Sequence variants of a nanobody directed at the toxin RelE

The target was the addiction module toxin RelE from Desulfovibrionaceae: MPRIKWLERAVHDLDSIYEYISQDDPKSAKKVASAILNNVKNLEQHPQIGRAGRVPGTRELIVLKGAYLVAYCCNEDIEILRVLRHSQDWRGVLE

The starting binder was a nanobody (VHH): EVQLLESGGGLVQPGGSLRLSCAASGFTFSKYAMSWVRQAPGKGPEWVSGIFADEEFTYYARSVKGRFTISRDNSKNTLYLQMNSLRAEDTAVYYCARGKGKVIVPPDDSYFDYRGQGTLVTVSS

Modelled complex:
Amino acid sequence: MPRIKWLERAVHDLDSIYEYISQDDPKSAKKVASAILNNVKNLEQHPQIGRAGRVPGTRELIVLKGAYLVAYCCNEDIEILRVLRHSQDWRGVLE
Amino acid sequence: EVQLLESGGGLVQPGGSLRLSCAASGFTFSKYAMSWVRQAPGKGPEWVSGIFADEEFTYYARSVKGRFTISRDNSKNTLYLQMNSLRAEDTAVYYCARGKGKVIVPPDDSYFDYRGQGTLVTVSS
Repeated sequence: MPRIKWLERAVHDLDSIYEYISQDDPKSAKKVASAILNNVKNLEQHPQIGRAGRVPGTRELIVLKGAYLVAYCCNEDIEILRVLRHSQDWRGVLE
Repeated sequence: EVQLLESGGGLVQPGGSLRLSCAASGFTFSKYAMSWVRQAPGKGPEWVSGIFADEEFTYYARSVKGRFTISRDNSKNTLYLQMNSLRAEDTAVYYCARGKGKVIVPPDDSYFDYRGQGTLVTVSS
């Protein structure tokens, strides 16, 4: 079973998202972090579930109805490359 | 200056329990995720458990899940590891380690800004 490895930039992305939301809405910050982490964990069993990524050779996992996406690649292991906000409009739904 | 001081290690029989503590000073403890890392004699470091800065999310290595419980008290600047059902393979020096931000991801990598001096746990008949 492939191992999930988070690149340092991806960890920083998640930390920044968590910090930003938690300043005003701690409950939403926890919900977002939980959703991202749980969806990434599912890649262990379903590594191809994400769509083809905008960067060649990568895949994108869509989280919270498109509010966030996780960019990853599937080699021997699953490498989490970035965690990005997909649309600014989804930020308003979480407030 | 960042300081981390582990305590609570000792000799215990298989099946026994120990509670480790890590006293933190020199930084705003509540702003950092924390981890426990252990190193058995002759082996490399093994991440054991991690906890977010705000105490909400906890993570465990498969080898300890269900037996160990990480917790923290941000008002006392202290990290804890409750270890139950101890086995000989748990023998190691245990270190607490400060993360780089408020979150930690499982499985955690072994890169942390700071760690303490360690406390020895020996599980033997």

The site was a largely helical face of RelE, with W6 contributed by a strand. The binder's CDR2 loop lay against target Y18, K30, S34 and L37, while CDR3 covered target W6, V11, L14, D15 and Y18 and formed salt bridges to E8 and E19. Residues are numbered sequentially along each chain, without an antibody scheme. All structures and outcomes were computed, and none was measured at the bench. Each design was made from, and compared with, the running best, initially the starting nanobody.

1. F52H replaced a CDR2 phenylalanine that rested against target Y18 and L37. Predicted affinity was essentially unchanged, and the change was not kept. H52 retained only the Y18 contact, but the pose shifted, adding a backbone hydrogen bond between binder E56 and target K30 and packing between binder K102 and target D15. These may have offset the loss.

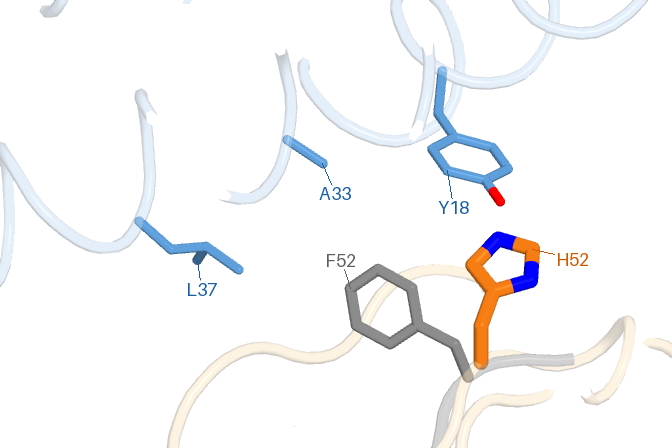
F52H beside target Y18, A33 and L37, with the old side chain gray, the new one orange and target residues blue. Throughout, dashed lines are the polar contacts of just the one model drawn; some don't hold up in repeat predictions, and the text doesn't count them.

2. V103G removed a CDR3 side chain that sat against target L14, D15 and Y18, at a position sharing a backbone hydrogen bond with D15. Predicted binding was weaker. No reliable pose emerged, but glycine probably left a hydrophobic gap and loosened the loop.

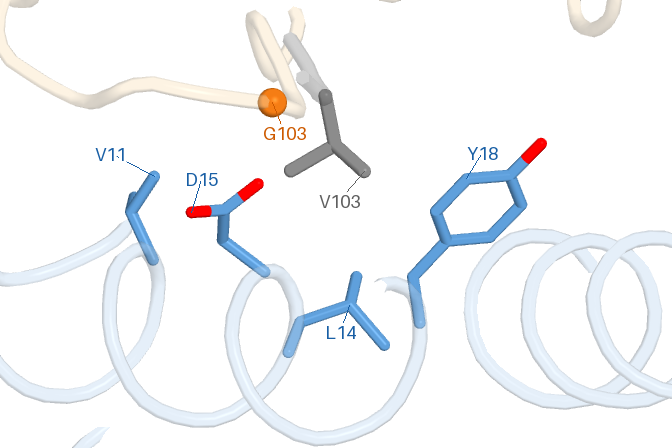
V103G with target V11, L14, D15 and Y18.

3. D54F put an aromatic ring in place of a CDR2 aspartate that touched and hydrogen-bonded to target Y18. The result was a predicted loss, with the binder's placement uncertain. Phenylalanine cannot make that bond, and its rigid ring may have fitted poorly.

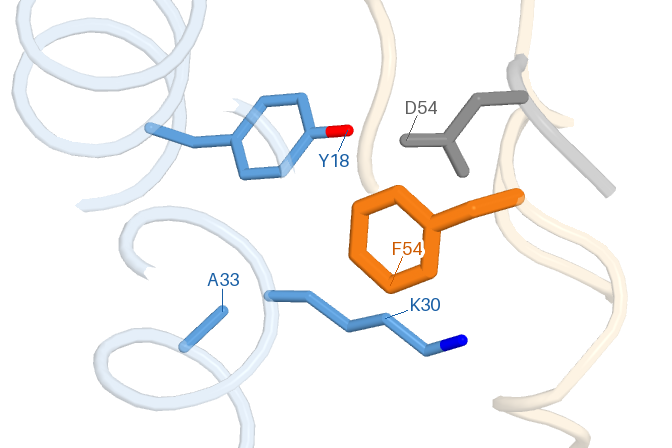
D54F near target Y18, K30 and A33.

4. F52V, D54Y and F57Q altered CDR2 together. F52 had contacted target Y18 and L37, D54 target Y18, and F57 target K30 and S34. The predicted effect was negative, and the new contacts were unresolved. Lost packing or another ring at position 54 could have contributed, but the changes could not be separated.

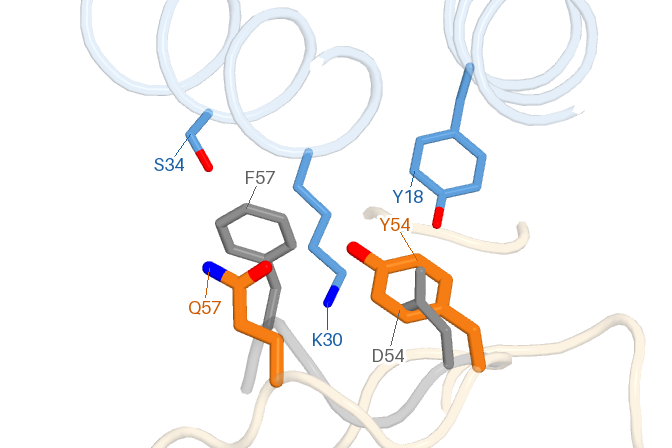
D54Y and F57Q with target Y18, K30 and S34.

5. G101N added a side chain to a CDR3 glycine that only grazed target D15. Predicted affinity was lower, with no dependable structure. So slight a contact explained little; the loop may have needed glycine's small size or backbone freedom.

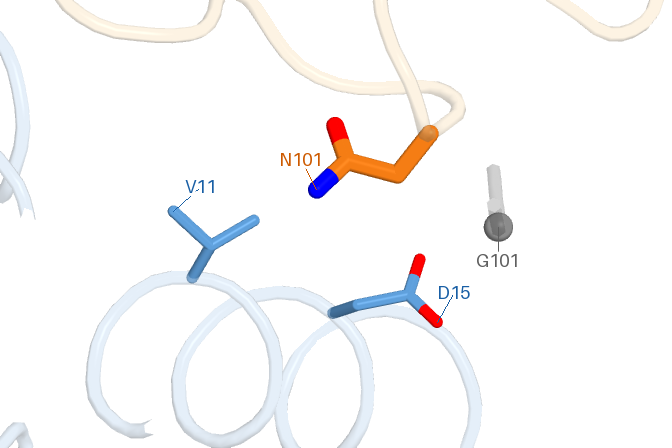
G101N near target V11 and D15.

6. V103S placed a small polar residue where the CDR3 valine met target L14, D15 and Y18. This was expected to reduce affinity. Although the pose was unresolved, serine and glycine together suggested that this patch needed valine's nonpolar bulk.

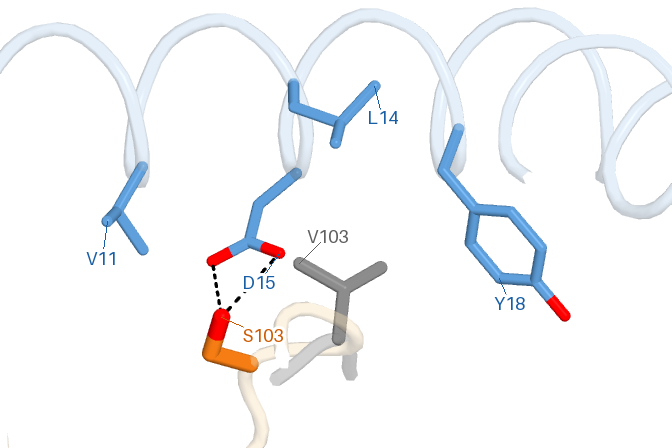
V103S beside target V11, L14, D15 and Y18.

7. D54L, E56D and Y59I were combined in CDR2, where D54 had hydrogen-bonded to target Y18, E56 had formed a salt bridge with target K30, and Y59 had leaned on target L37. Predicted binding was stronger, and this design became the running best. L54 lay against Y18, while D56 hydrogen-bonded to it and met K30 through packing and a backbone hydrogen bond, without the salt bridge. I59 scarcely reached L37. Elsewhere, binder F52 gained target A33, and binder R62 approached the like-charged target K41. Dividing the packing and hydrogen bonding at Y18 between two residues may have helped, although no change was isolated.

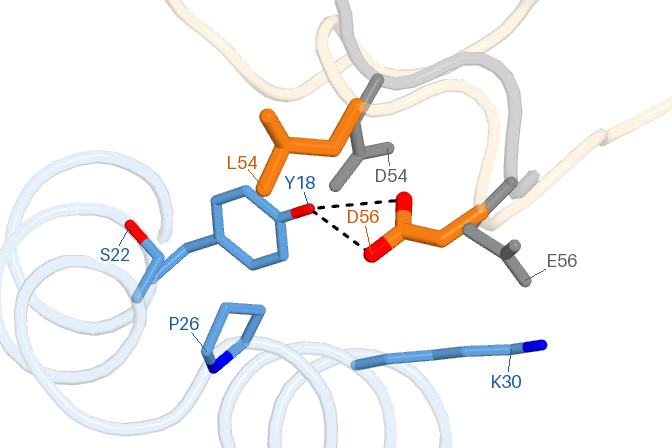
D54L and E56D with target Y18, S22, P26 and K30.

8. P106L exchanged a CDR3 proline that made only marginal contact with target W6. A large predicted loss followed, and the complex could not be modelled reliably. The contact did not account for this; proline may have held the loop in shape.

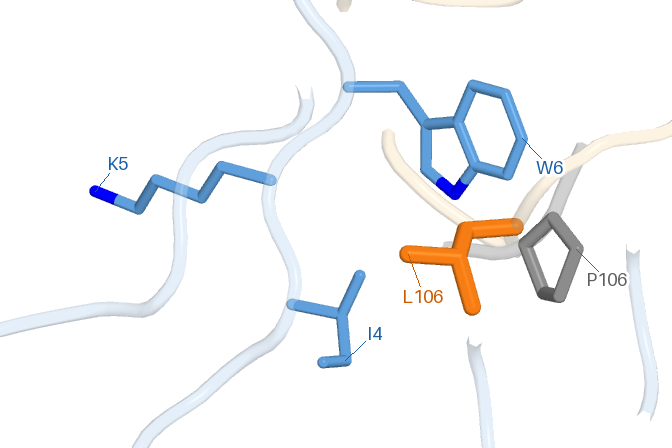
P106L near target I4, K5 and W6.

9. F57L replaced a CDR2 ring that, in the running best, lay on target S34 and L37. The change was expected to enhance affinity and was carried forward. L57 contacted target K30, A33 and S34. Binder K102 recovered its salt bridge with target E19, while binder D56 lost its backbone hydrogen bond to K30. The smaller, branched side chain probably suited this stretch of helix better.

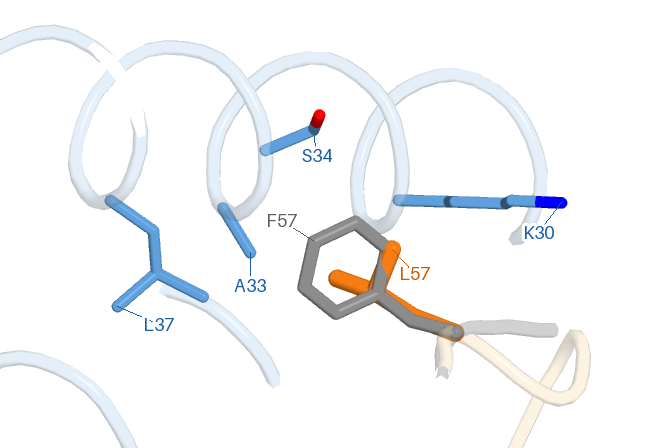
F57L beside target K30, A33, S34 and L37.

10. F52H was made again, with the CDR2 phenylalanine now touching target Y18, A33 and L37. Predicted affinity was much lower, and no settled pose was obtained. The remodelled CDR2 may have depended more on the nonpolar ring, or no longer allowed the shift seen in design 1. The same change could thus be neutral in one background and costly in another.

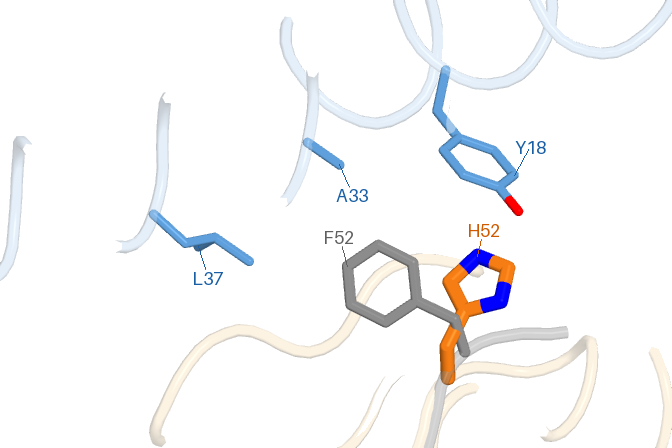
F52H with target Y18, A33 and L37.

11. P107G removed a CDR3 proline that brushed target R3 and I4. The predicted effect was positive, making this design the running best. G107 had no persistent contact, but binder A53 gained a backbone hydrogen bond to target Y18, and binder Y111 came against target E8. The benefit was probably indirect, with a more flexible loop letting other residues settle.

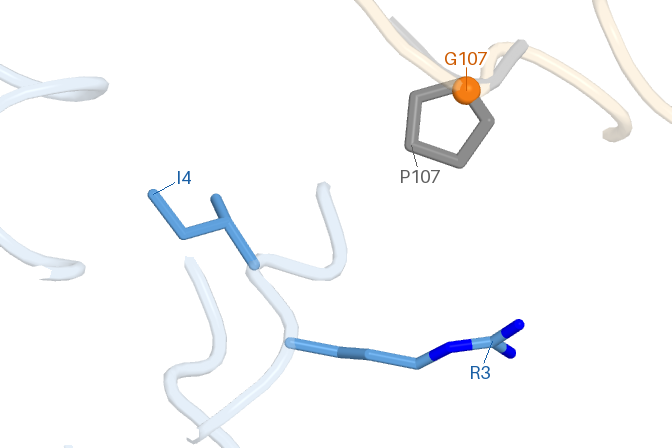
P107G near target R3 and I4.

12. F52Y in CDR2 was combined with K102S and V105I in CDR3. F52 had touched target Y18, A33 and L37, and V105 target W6, V11 and L37. K102 had lain along target Y18 and E19, with a salt bridge to E19 and a backbone hydrogen bond to D15. Predicted binding was far weaker, and the contacts could not be assigned. Serine's lack of charge or crowding by either larger residue might have been responsible.

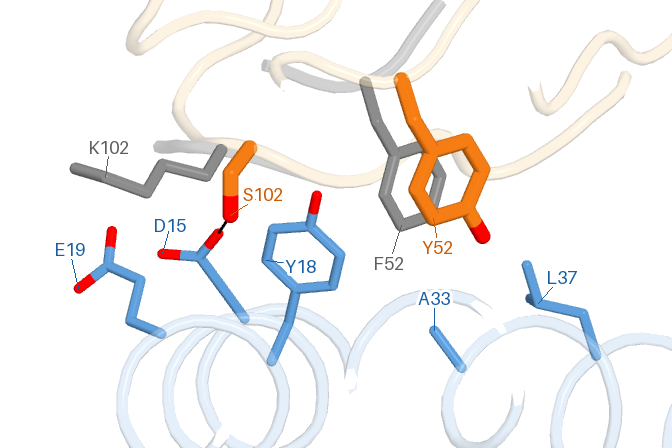
K102S and F52Y with target D15, Y18, E19, A33 and L37.

13. V105D introduced a carboxylate where the CDR3 valine met target W6, V11 and L37. The predicted loss was large. No trustworthy pose resulted, but burying a charge among nonpolar side chains was a likely cause.

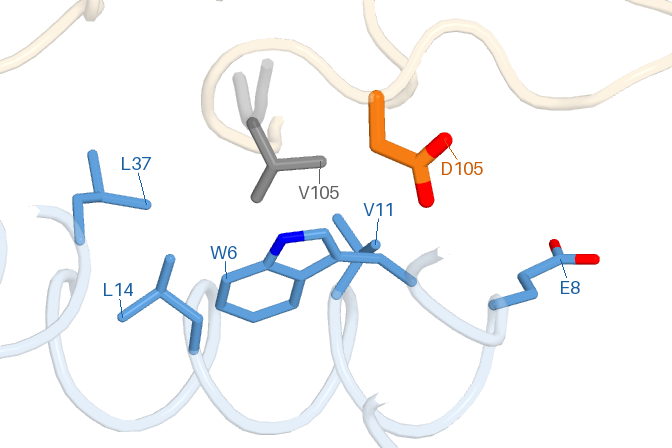
V105D laid onto the earlier design's pose, with target W6, E8, V11, L14 and L37.

14. V105L lengthened the same side chain against target W6, V11 and L37. Predicted affinity was lower. L105 kept W6 and V11 but exchanged L37 for L14. Binder Y111 gained a hydrogen bond to the backbone of target W6 while losing E8, and binder F52 lost target A33. Leucine suited the patch chemically, but its extra length seemed to disturb neighbouring packing.

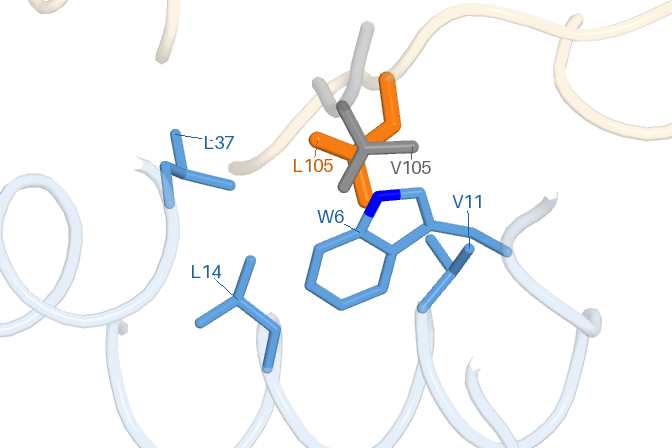
V105L beside target W6, V11, L14 and L37.

15. E55R and L57D in CDR2 accompanied Y111R in CDR3. E55 had touched target P26 and K30 and shared a backbone hydrogen bond with Y18. L57 had covered target K30, A33 and S34, and Y111 target E8, V11 and H12. The predicted effect was strongly negative, leaving the binding geometry undefined. Charges at two packing positions, or repulsion between binder R55 and target K30, were plausible causes.

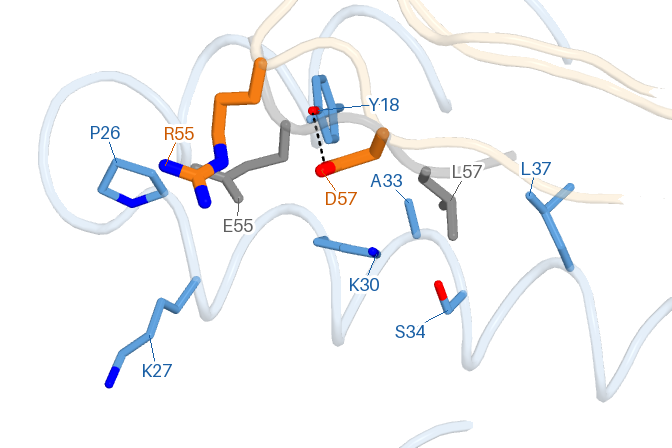
E55R and L57D with target Y18, P26, K27, K30, A33, S34 and L37.

16. A53Y in CDR2 was combined with K102W and I104V in CDR3. A53 had shared a backbone hydrogen bond with target Y18, K102 had engaged target D15, Y18 and E19, and I104 had lightly touched target L37. The set was expected to reduce affinity greatly and gave no clear pose. Two large rings may have crowded Y18, and tryptophan could not form the salt bridge to E19, but neither explanation was tested alone.

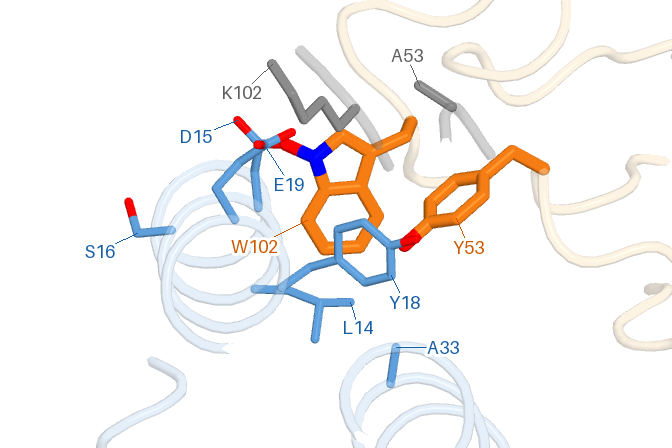
K102W and A53Y with target L14, D15, S16, Y18, E19 and A33.

Design 11 was the best overall. It carried D54L, E56D, F57L, Y59I and P107G, and its predicted affinity was far higher than that of the starting nanobody. Its interface was modelled with confidence and included a salt bridge from binder framework residue R62 to target E44.

Its sequence was: EVQLLESGGGLVQPGGSLRLSCAASGFTFSKYAMSWVRQAPGKGPEWVSGIFALEDLTIYARSVKGRFTISRDNSKNTLYLQMNSLRAEDTAVYYCARGKGKVIVPGDDSYFDYRGQGTLVTVSS

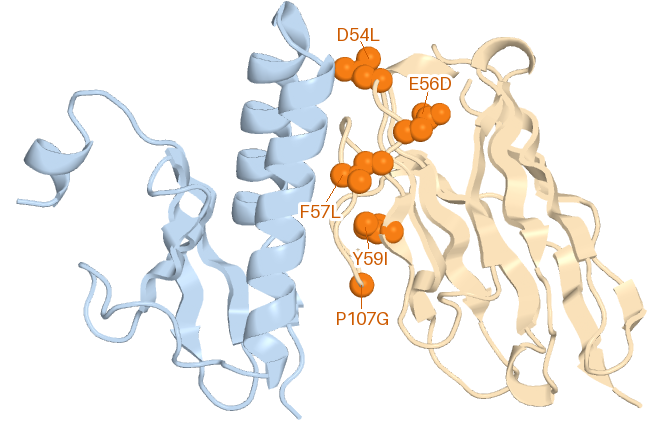
The whole final complex, with the target pale blue, the binder pale orange and side chains differing from the start as orange spheres.

The predictions favored a binder that surrounded target Y18 from both loops and covered the adjacent nonpolar surface with closely sized side chains. In CDR3, this meant valine at 103 against target L14 and Y18, valine at 105 against target W6, V11 and L37, and Y111 over target E8, V11 and H12. Binder lysines 100 and 102 complemented target E8 and E19, while positions 102 and 103 made backbone hydrogen bonds to target D15. The preferred loop had glycine at 101 and 107 but proline at 106. In CDR2, the predictions favored phenylalanine at 52 and leucine at 57, with L54, D56 and I59 supported only as a set.

The predictions argued against glycine or serine at binder position 103, negative charge or extra length at 105, an aromatic ring at 54, and histidine at 52 once CDR2 had been remodelled. Replacing K102 or placing charges at 57 and 111 also appeared unfavorable, although that evidence came only from combined changes.